# Shaping a minibinder against a GNAT acetyltransferase

A phenylalanine on one of the target's helices formed the landmark of this site, with a valine-bearing loop beside it and a second aromatic patch nearby. The target was an acetyltransferase (GNAT) family protein from Gammaproteobacteria, and its partner was a helical minibinder of 65 residues.

Target sequence: MIINRVTMSDIDDILPLFSQYMFFYGVELPKNQYIEYLTARLREQEAFIFAAYDEASNPVGFVLNYQSFSTVELGKILVLNDLFVDPDARNQGVANRLIQCSIELARGLNAVRVDLGTAKVNFPAQSVYEKIGFVKDTRFFSYSLSINDHQAVC

Starting binder: MSEFLSKFSPENQRKVMDYLEEGAEERGLSLEEAMELFEEFFEEFAERRGGPADDALEKMLRFLK

Predicted starting complex, target first:
């Protein structure tokens, strides 16, 4: 198994995995929209992506990271936002190695921590993160407000 | 029997119970707490895609691995 940083020229390699990931979330859009999104995030240095390849050079997983900031710590945060391993390639340590790549990236960026979220029902993922040393936050709620366009009048 | 589980085939009901029992013990949750979390997540997951409940569940369980 080999893990590489994904560049703009490598987006096509992960596109099938990315589409499969989006499909699990109920998103089915033309592939060029995914390409445009990922290209823009890489061009603007807003996203950092690693891909894992099996012995036959097939992509079997990816991790997509974003950067954020901590005001209190006066520092960078790496946000491990999306982690996907092909279901047929699971239980081979792919996820753990992709997470380690994100941690090493965070060190190289002088980030003060790595943050992530996982589903409350994703018990296997929770165990993996805790074994690595992630600490679950129990003190704060996360709130979100959807921002919709006001298109009805225009 | 939970009314939530009755939406699924007997095979899928068993898969859900196995997942919850194993995960609840590991995470220190009661089975009821784990079921409530699972149902809440499933309802949002299934709403995004539509279609048969069993299909959505099978995809969700594969994703949670």

Every structure, gain, loss and tie described here was a computational estimate, not a measurement. Each step applied several swaps to the parent sequence, meaning the best binder so far.

## Step 1: E26→Q, L37→F, F63→N

In the starting binder, E26 hydrogen-bonded to target S127, L37 lay against target K120, and F63 rested on target F24 and Y25. The predicted effect of the swaps on binding was neutral, and the parent sequence stayed.

Q26 lost the hydrogen bond, while F37 still met target K120. N63 gave up target Y25 but bonded through its backbone to target R90, which may have offset the losses.

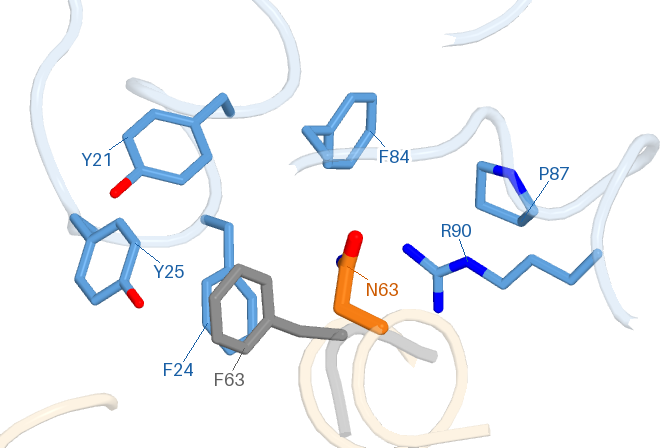
F63→N near target F24, Y25 and R90, with the old side chain gray, the new one orange and target residues blue. Dashes in these pictures mark polar contacts in a single prediction; the text counts only contacts that most of the models share.

## Step 2: Y19→V, L29→M, L64→E

Y19, on helix 2, bonded to the backbone of target V121 and F123. The loop residue L29 touched target F123, and L64 covered target V121 and N122. On this target, the swaps meant a predicted severe impairment.

No reliable binding mode emerged. Removing the tyrosine hydroxyl and placing a charge beside a valine were both plausible causes.

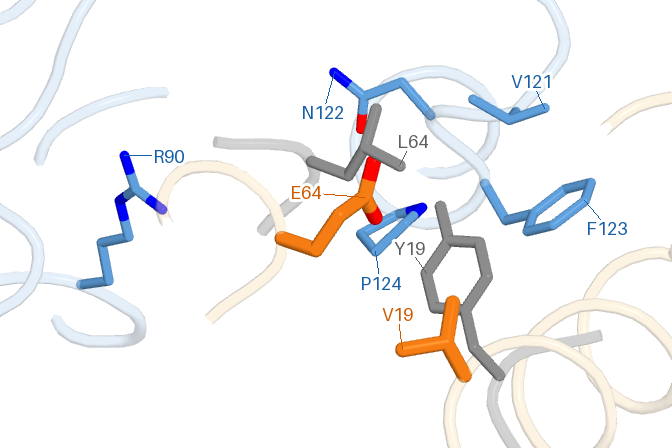
L64→E and Y19→V with target V121, N122, F123 and P124.

## Step 3: G23→D, E26→D, A34→N

The binder's G23 and A34 only grazed target F123, while E26 bonded to target S127. The short version for this trio: much worse predicted binding.

The variant could not be placed with confidence. The two small residues may have left room for the target's ring that larger, polar groups took away.

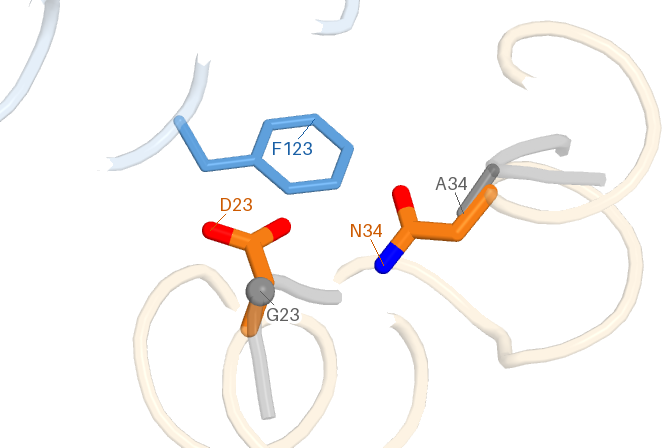
G23→D and A34→N with target F123.

## Step 4: A24→M, L37→I, F38→W, F41→L

Binder A24 lay at the edge of target F123. On helix 3, L37 met target K120, F38 and F41 shared target V121, and F41 also reached target A119. The modelled effect on binding was strongly negative.

The complex became uncertain, perhaps because reshaping so many hydrophobic side chains disturbed the fit around target V121.

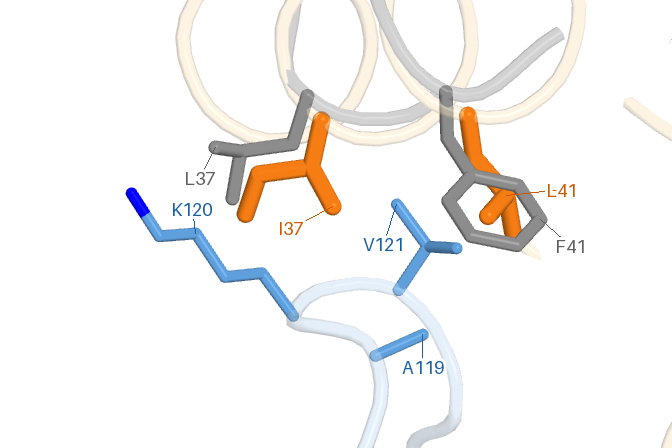
F41→L and L37→I, laid onto the earlier design's pose, with target A119, K120 and V121.

## Step 5: E22→K, R27→Q, A56→I, K65→N

Binder R27 touched target F123, hydrogen-bonded to Q126 and formed a salt bridge with E130, close to the target's positive K136. Binder K65 brushed target R90, while E22 and A56 had no lasting contacts. The predicted verdict was a probable improvement, and this became the parent sequence.

Q27 lay against target F123 and Q126 and hydrogen-bonded to both E130 and K136. A neutral amide plausibly relieved charge repulsion, although the other swaps, which added no contacts, may have helped indirectly.

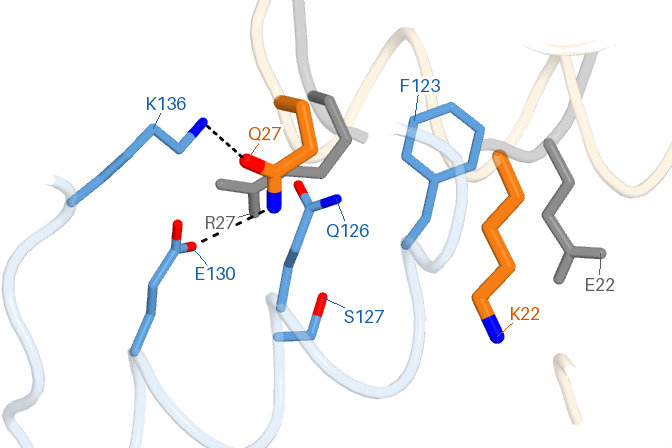
R27→Q and E22→K with target F123, Q126, E130 and K136.

## Step 6: L37→Q, R62→D, F63→W

L37 leaned on target K120. On helix 4, R62 engaged target P87, D88 and R90, and F63 covered target F24 and Y25. In short, binding was expected to be worse.

W63 added target A119 but lost a backbone bond to target R90, and Q37 and D62 made only glancing contacts. Reversing the charge broke the salt bridge to target D88, a possible part of the cost.

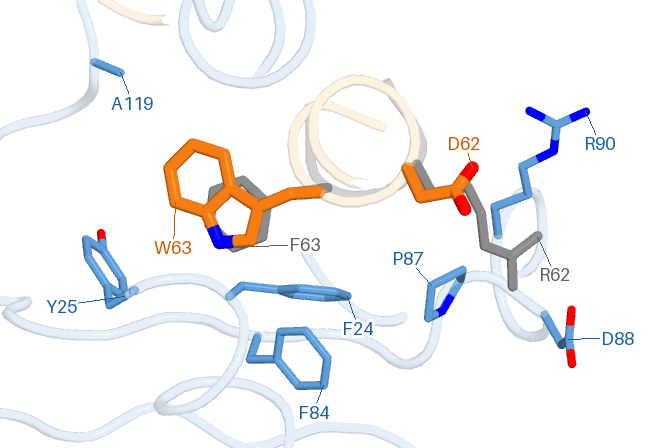
F63→W and R62→D with target F24, Y25, P87, D88 and A119.

## Step 7: F45→L, L57→V, R62→K

F45 sat on target F24, L57 had no steady partner, and R62 met target P87, D88 and R90. The computed effect on binding was positive, and all three swaps were carried forward.

L45 retained target F24, and K62 kept its contacts except the salt bridge. Elsewhere Q27 exchanged target K136 for S127, while A34 and F38 settled against target F123 and V121, respectively. Smaller side chains may have let the helices seat more closely.

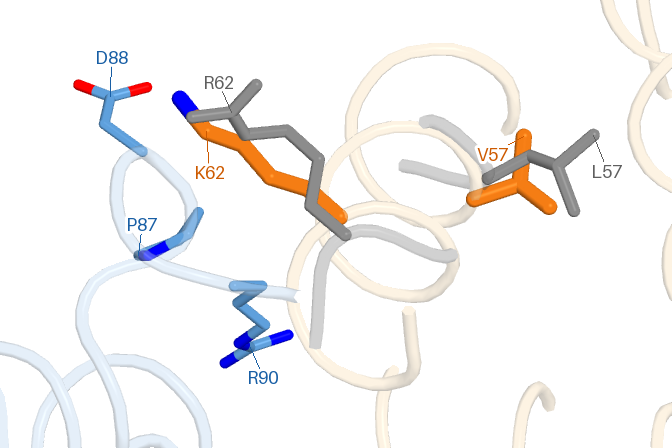
R62→K and L57→V with target P87, D88 and R90.

## Step 8: G23→Y, L45→F, R49→N

Binder G23 skirted target F123, L45 touched target F24, and R49 held target F23 by packing and a bond to its backbone. For binding, the prediction was a large impairment.

Y23 reached target F123 and P124, but N49 scarcely met the target, and Q27 lost its bonds to target S127 and E130. The new tyrosine may have pushed helix 2 out of position.

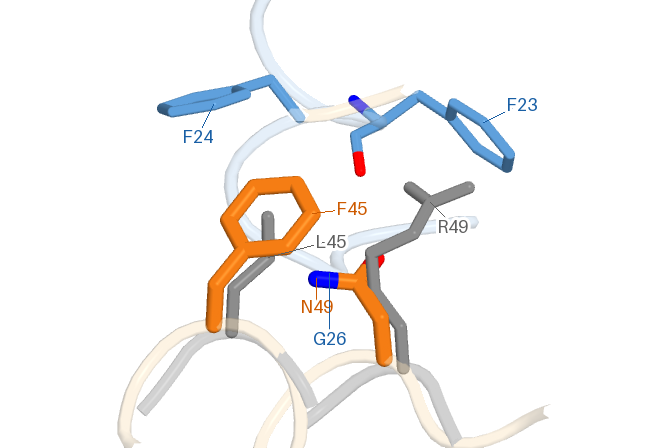
R49→N and L45→F with target F23, F24 and G26.

## Step 9: L29→F, L45→F, R49→H

Binder L29, L45 and R49 contacted target F123, F24 and F23, respectively. The short version here: predicted binding was worse.

Each replacement kept its partner, and H49 added target F24. However, E26 and Q27 both released target S127, suggesting that the rings fitted locally at a cost elsewhere.

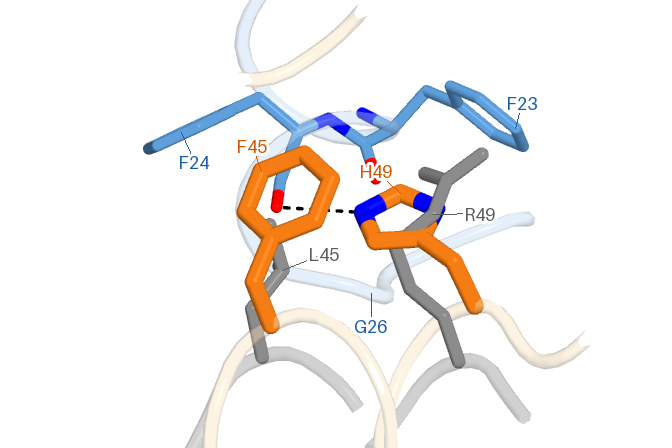
R49→H and L45→F with target F23, F24 and G26.

## Step 10: E26→P, A34→Y, R48→K

E26 bonded to target S127, A34 nestled against target F123, and R48 grazed target Y25. The expected effect on binding was sharply negative.

Y34 engaged target V121 instead, P26 made no steady contact, and Q27 lost most of its partners. Proline probably strained helix 2, and tyrosine may have crowded the space beside target F123.

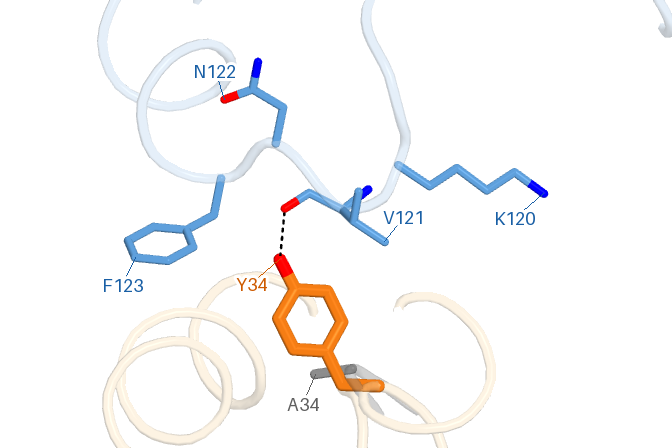
A34→Y with target K120, V121, N122 and F123.

## Step 11: E26→Q, Q27→I, R48→D, R49→Y

E26 and Q27 both bonded to target S127, and Q27 also to target E130. R48 brushed target Y25, and R49 held target F23. Against the target, this set was predicted to be a major impairment.

Y49 found new bonds to the target backbone from F24 to G26, but the hydrogen bonds from binder positions 26 and 27 vanished. Isoleucine could pack there yet offered no polar group, a likely contributor.

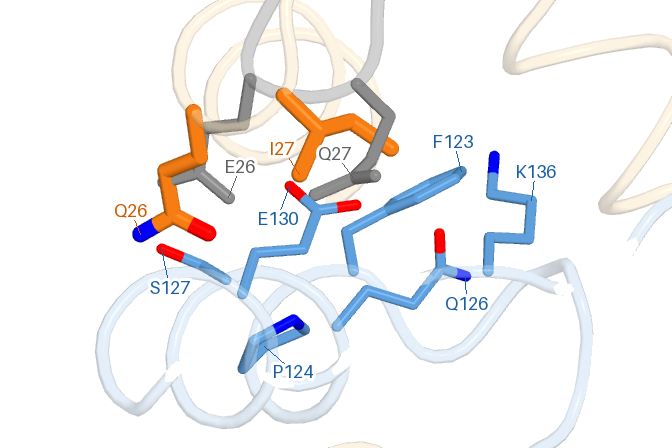
Q27→I and E26→Q with target F123, Q126, S127 and E130.

## Step 12: F38→V, F41→Y, R49→H, F63→I

F38 and F41 shared target V121, R49 held target F23, and F63 lay among target Y21, F24, Y25 and F84. In brief, predicted binding was far worse.

I63 retained only target F24, Y41 only target V121, and H49 lost the hydrogen bond. Thinner aromatic packing probably outweighed the contacts gained by L37 and R48.

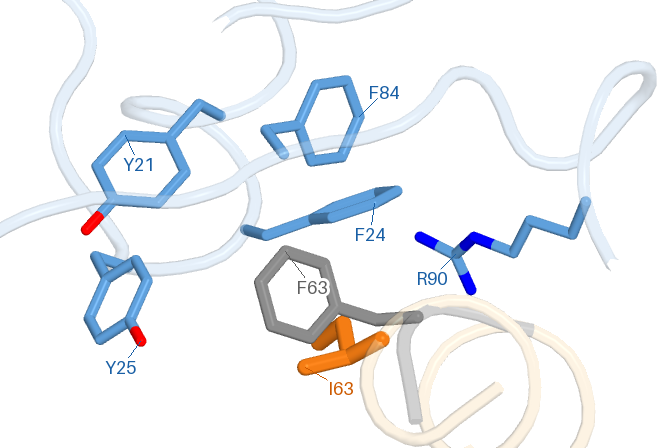
F63→I with target Y21, F24, Y25 and F84.

## Step 13: G23→Q, L37→M, F41→M

Binder G23 bordered target F123, L37 met target K120, and F41 spanned target F24, A119 and V121. The predicted effect on binding was heavily negative.

No dependable arrangement was found, so contacts could not explain the result. Added bulk at position 23 and loss of the ring at 41 were both candidates.

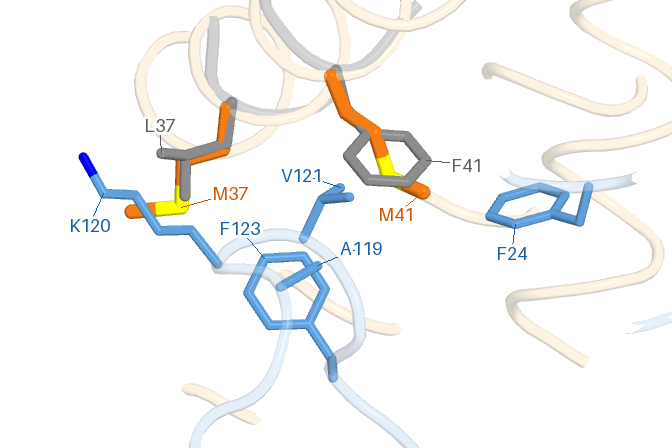
F41→M and L37→M with target F24, A119, K120 and V121.

## Step 14: G23→Y, L64→V, N65→K

Binder G23 sat just off target F123, L64 covered target V121 and N122, and the backbone of N65 bonded to target R90. The swaps amounted to a steep predicted impairment.

V64 kept both partners, K65 touched target R90 without the bond, and Y23 reached target F123 and P124. These contacts hardly explained the drop, but every variant that replaced G23 fared badly, suggesting a need for space.

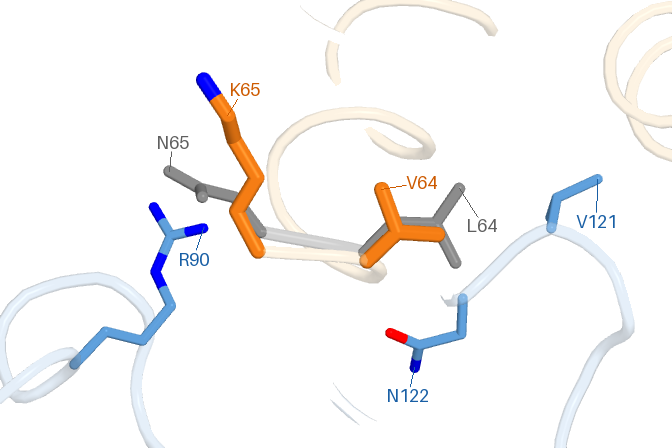
L64→V and N65→K with target R90, V121 and N122.

## Step 15: L37→E, F41→Y, L45→F, K62→E

L37 and F41 lined the target's A119–V121 loop, F41 and L45 touched target F24, and K62 met target P87 and R90. The short version for these four: modelled binding was poorer.

Most local contacts survived, but Y41 lost target F24, Q27 lost target S127, and A34 lost target F123. The latter two were gains from step 7, so restoring F45 may have helped undo that seating.

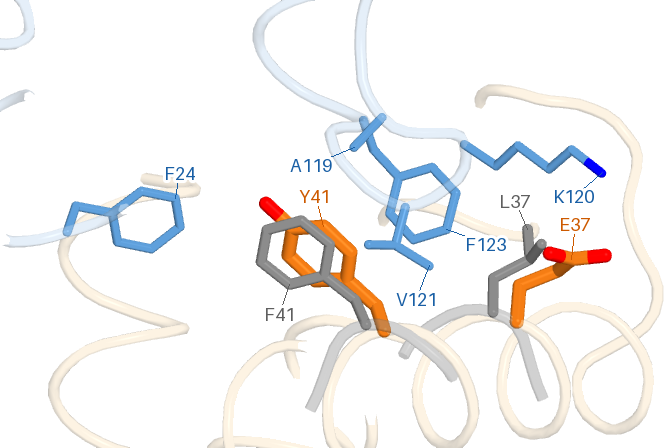
F41→Y and L37→E with target F24, A119, K120 and V121.

## Step 16: L37→Y, R49→V, K59→R

L37 rested on target K120, R49 bonded to the backbone of target F23, and K59 skimmed target F23 and F24. The modelled effect on binding was positive, and the variant became the parent sequence.

Y37 covered both target K120 and V121. R59 took over the backbone bond and lay against target F23 and F24, while V49 met target G26. Broader packing at both patches plausibly helped, even though F41 and L45 slipped off target F24.

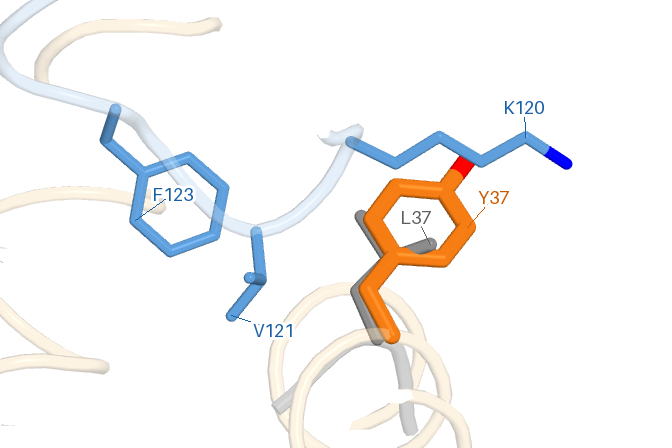
L37→Y with target K120, V121 and F123.

## Step 17: Y37→H, L45→E, L64→F

Y37 covered target K120 and V121, L45 lightly touched target F24 through G26, and L64 met target V121 and N122. On the target, a large impairment was expected.

F64 added target A119, but H37 lost target V121, V49 lost target G26, and K62 lost target F24. A carboxylate beside the aromatic patch, or extra bulk at position 64, may have shifted the binder.

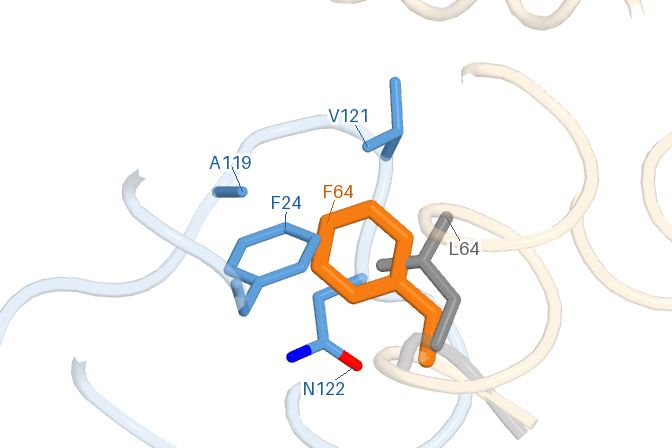
L64→F with target F24, A119, V121 and N122.

## Step 18: Q27→K, Y37→H, I56→A, R59→K

Q27 bonded to target S127 and E130, Y37 covered target K120 and V121, and R59 held target F23 and F24. I56 had no steady contact. Put briefly, binding was predicted to be worse.

H37 kept its partners, and K27 formed a salt bridge with target E130, but the bonds to target S127 and the F23 backbone disappeared. Lysine apparently could not replace the hydrogen bonding of glutamine or arginine.

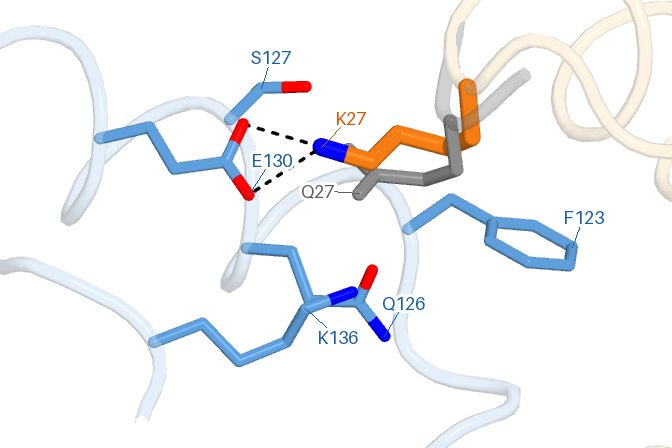
Q27→K with target F123, S127, E130 and K136.

## Step 19: A34→Y, R59→L, K62→I

A34 touched target F123, R59 bonded to the backbone of target F23, and K62 lay on target F24 and P87. The computed effect on binding was strongly negative.

L59 lost the bond, and I62 lost target F24. Y34 bonded to the backbone of target V121 and F123, while Y19 lost its own bond to F123. As in step 10, the large ring seemed to displace established contacts.

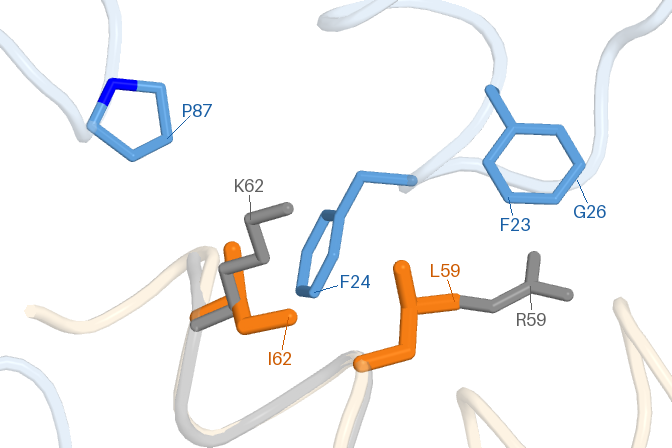
K62→I and R59→L with target F23, F24, G26 and P87.

## The resulting binder

The best design was that of step 16, predicted to be far better than the start. It carried E22→K, R27→Q, L37→Y, F45→L, R49→V, A56→I, L57→V, K59→R, R62→K and K65→N.

Final sequence: MSEFLSKFSPENQRKVMDYLEKGAEEQGLSLEEAMEYFEEFFEELAERVGGPADDIVERMLKFLN

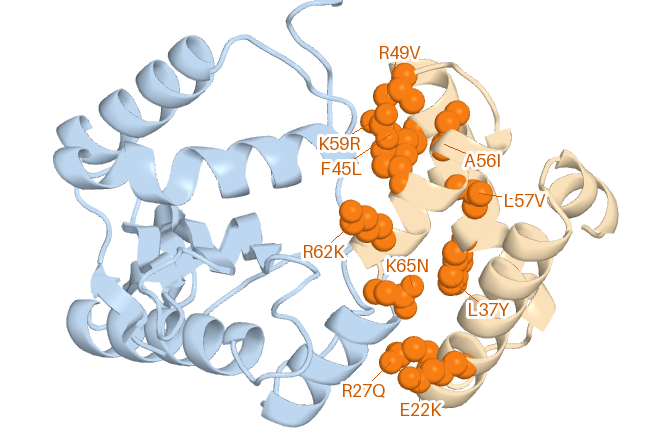
The whole final complex, with the target pale blue, the binder pale orange and side chains that differ from the start as orange spheres.

## What the predictions favored

Because swaps always came in groups, each preference remained an inference. Around target F123, the predictions favored a backbone-bonding tyrosine at binder position 19, leucine at 29, and very small residues at 23 and 34. Beside it, E26 and a neutral Q27 suited the target's polar S127 and E130. Target V121 was best served by aromatic rings at 37, 38 and 41, with leucine at 64.

At the target's F23–Y25 patch, the favored binder offered arginine at 59, lysine at 62, leucine rather than phenylalanine at 45, and phenylalanine at 63, although asparagine there was tolerated in one combination. The predictions argued against enlarging positions 23 or 34, putting proline in helix 2, placing acids against hydrophobic surfaces, and gaining new contacts at the expense of the hydrogen bonds around target F123.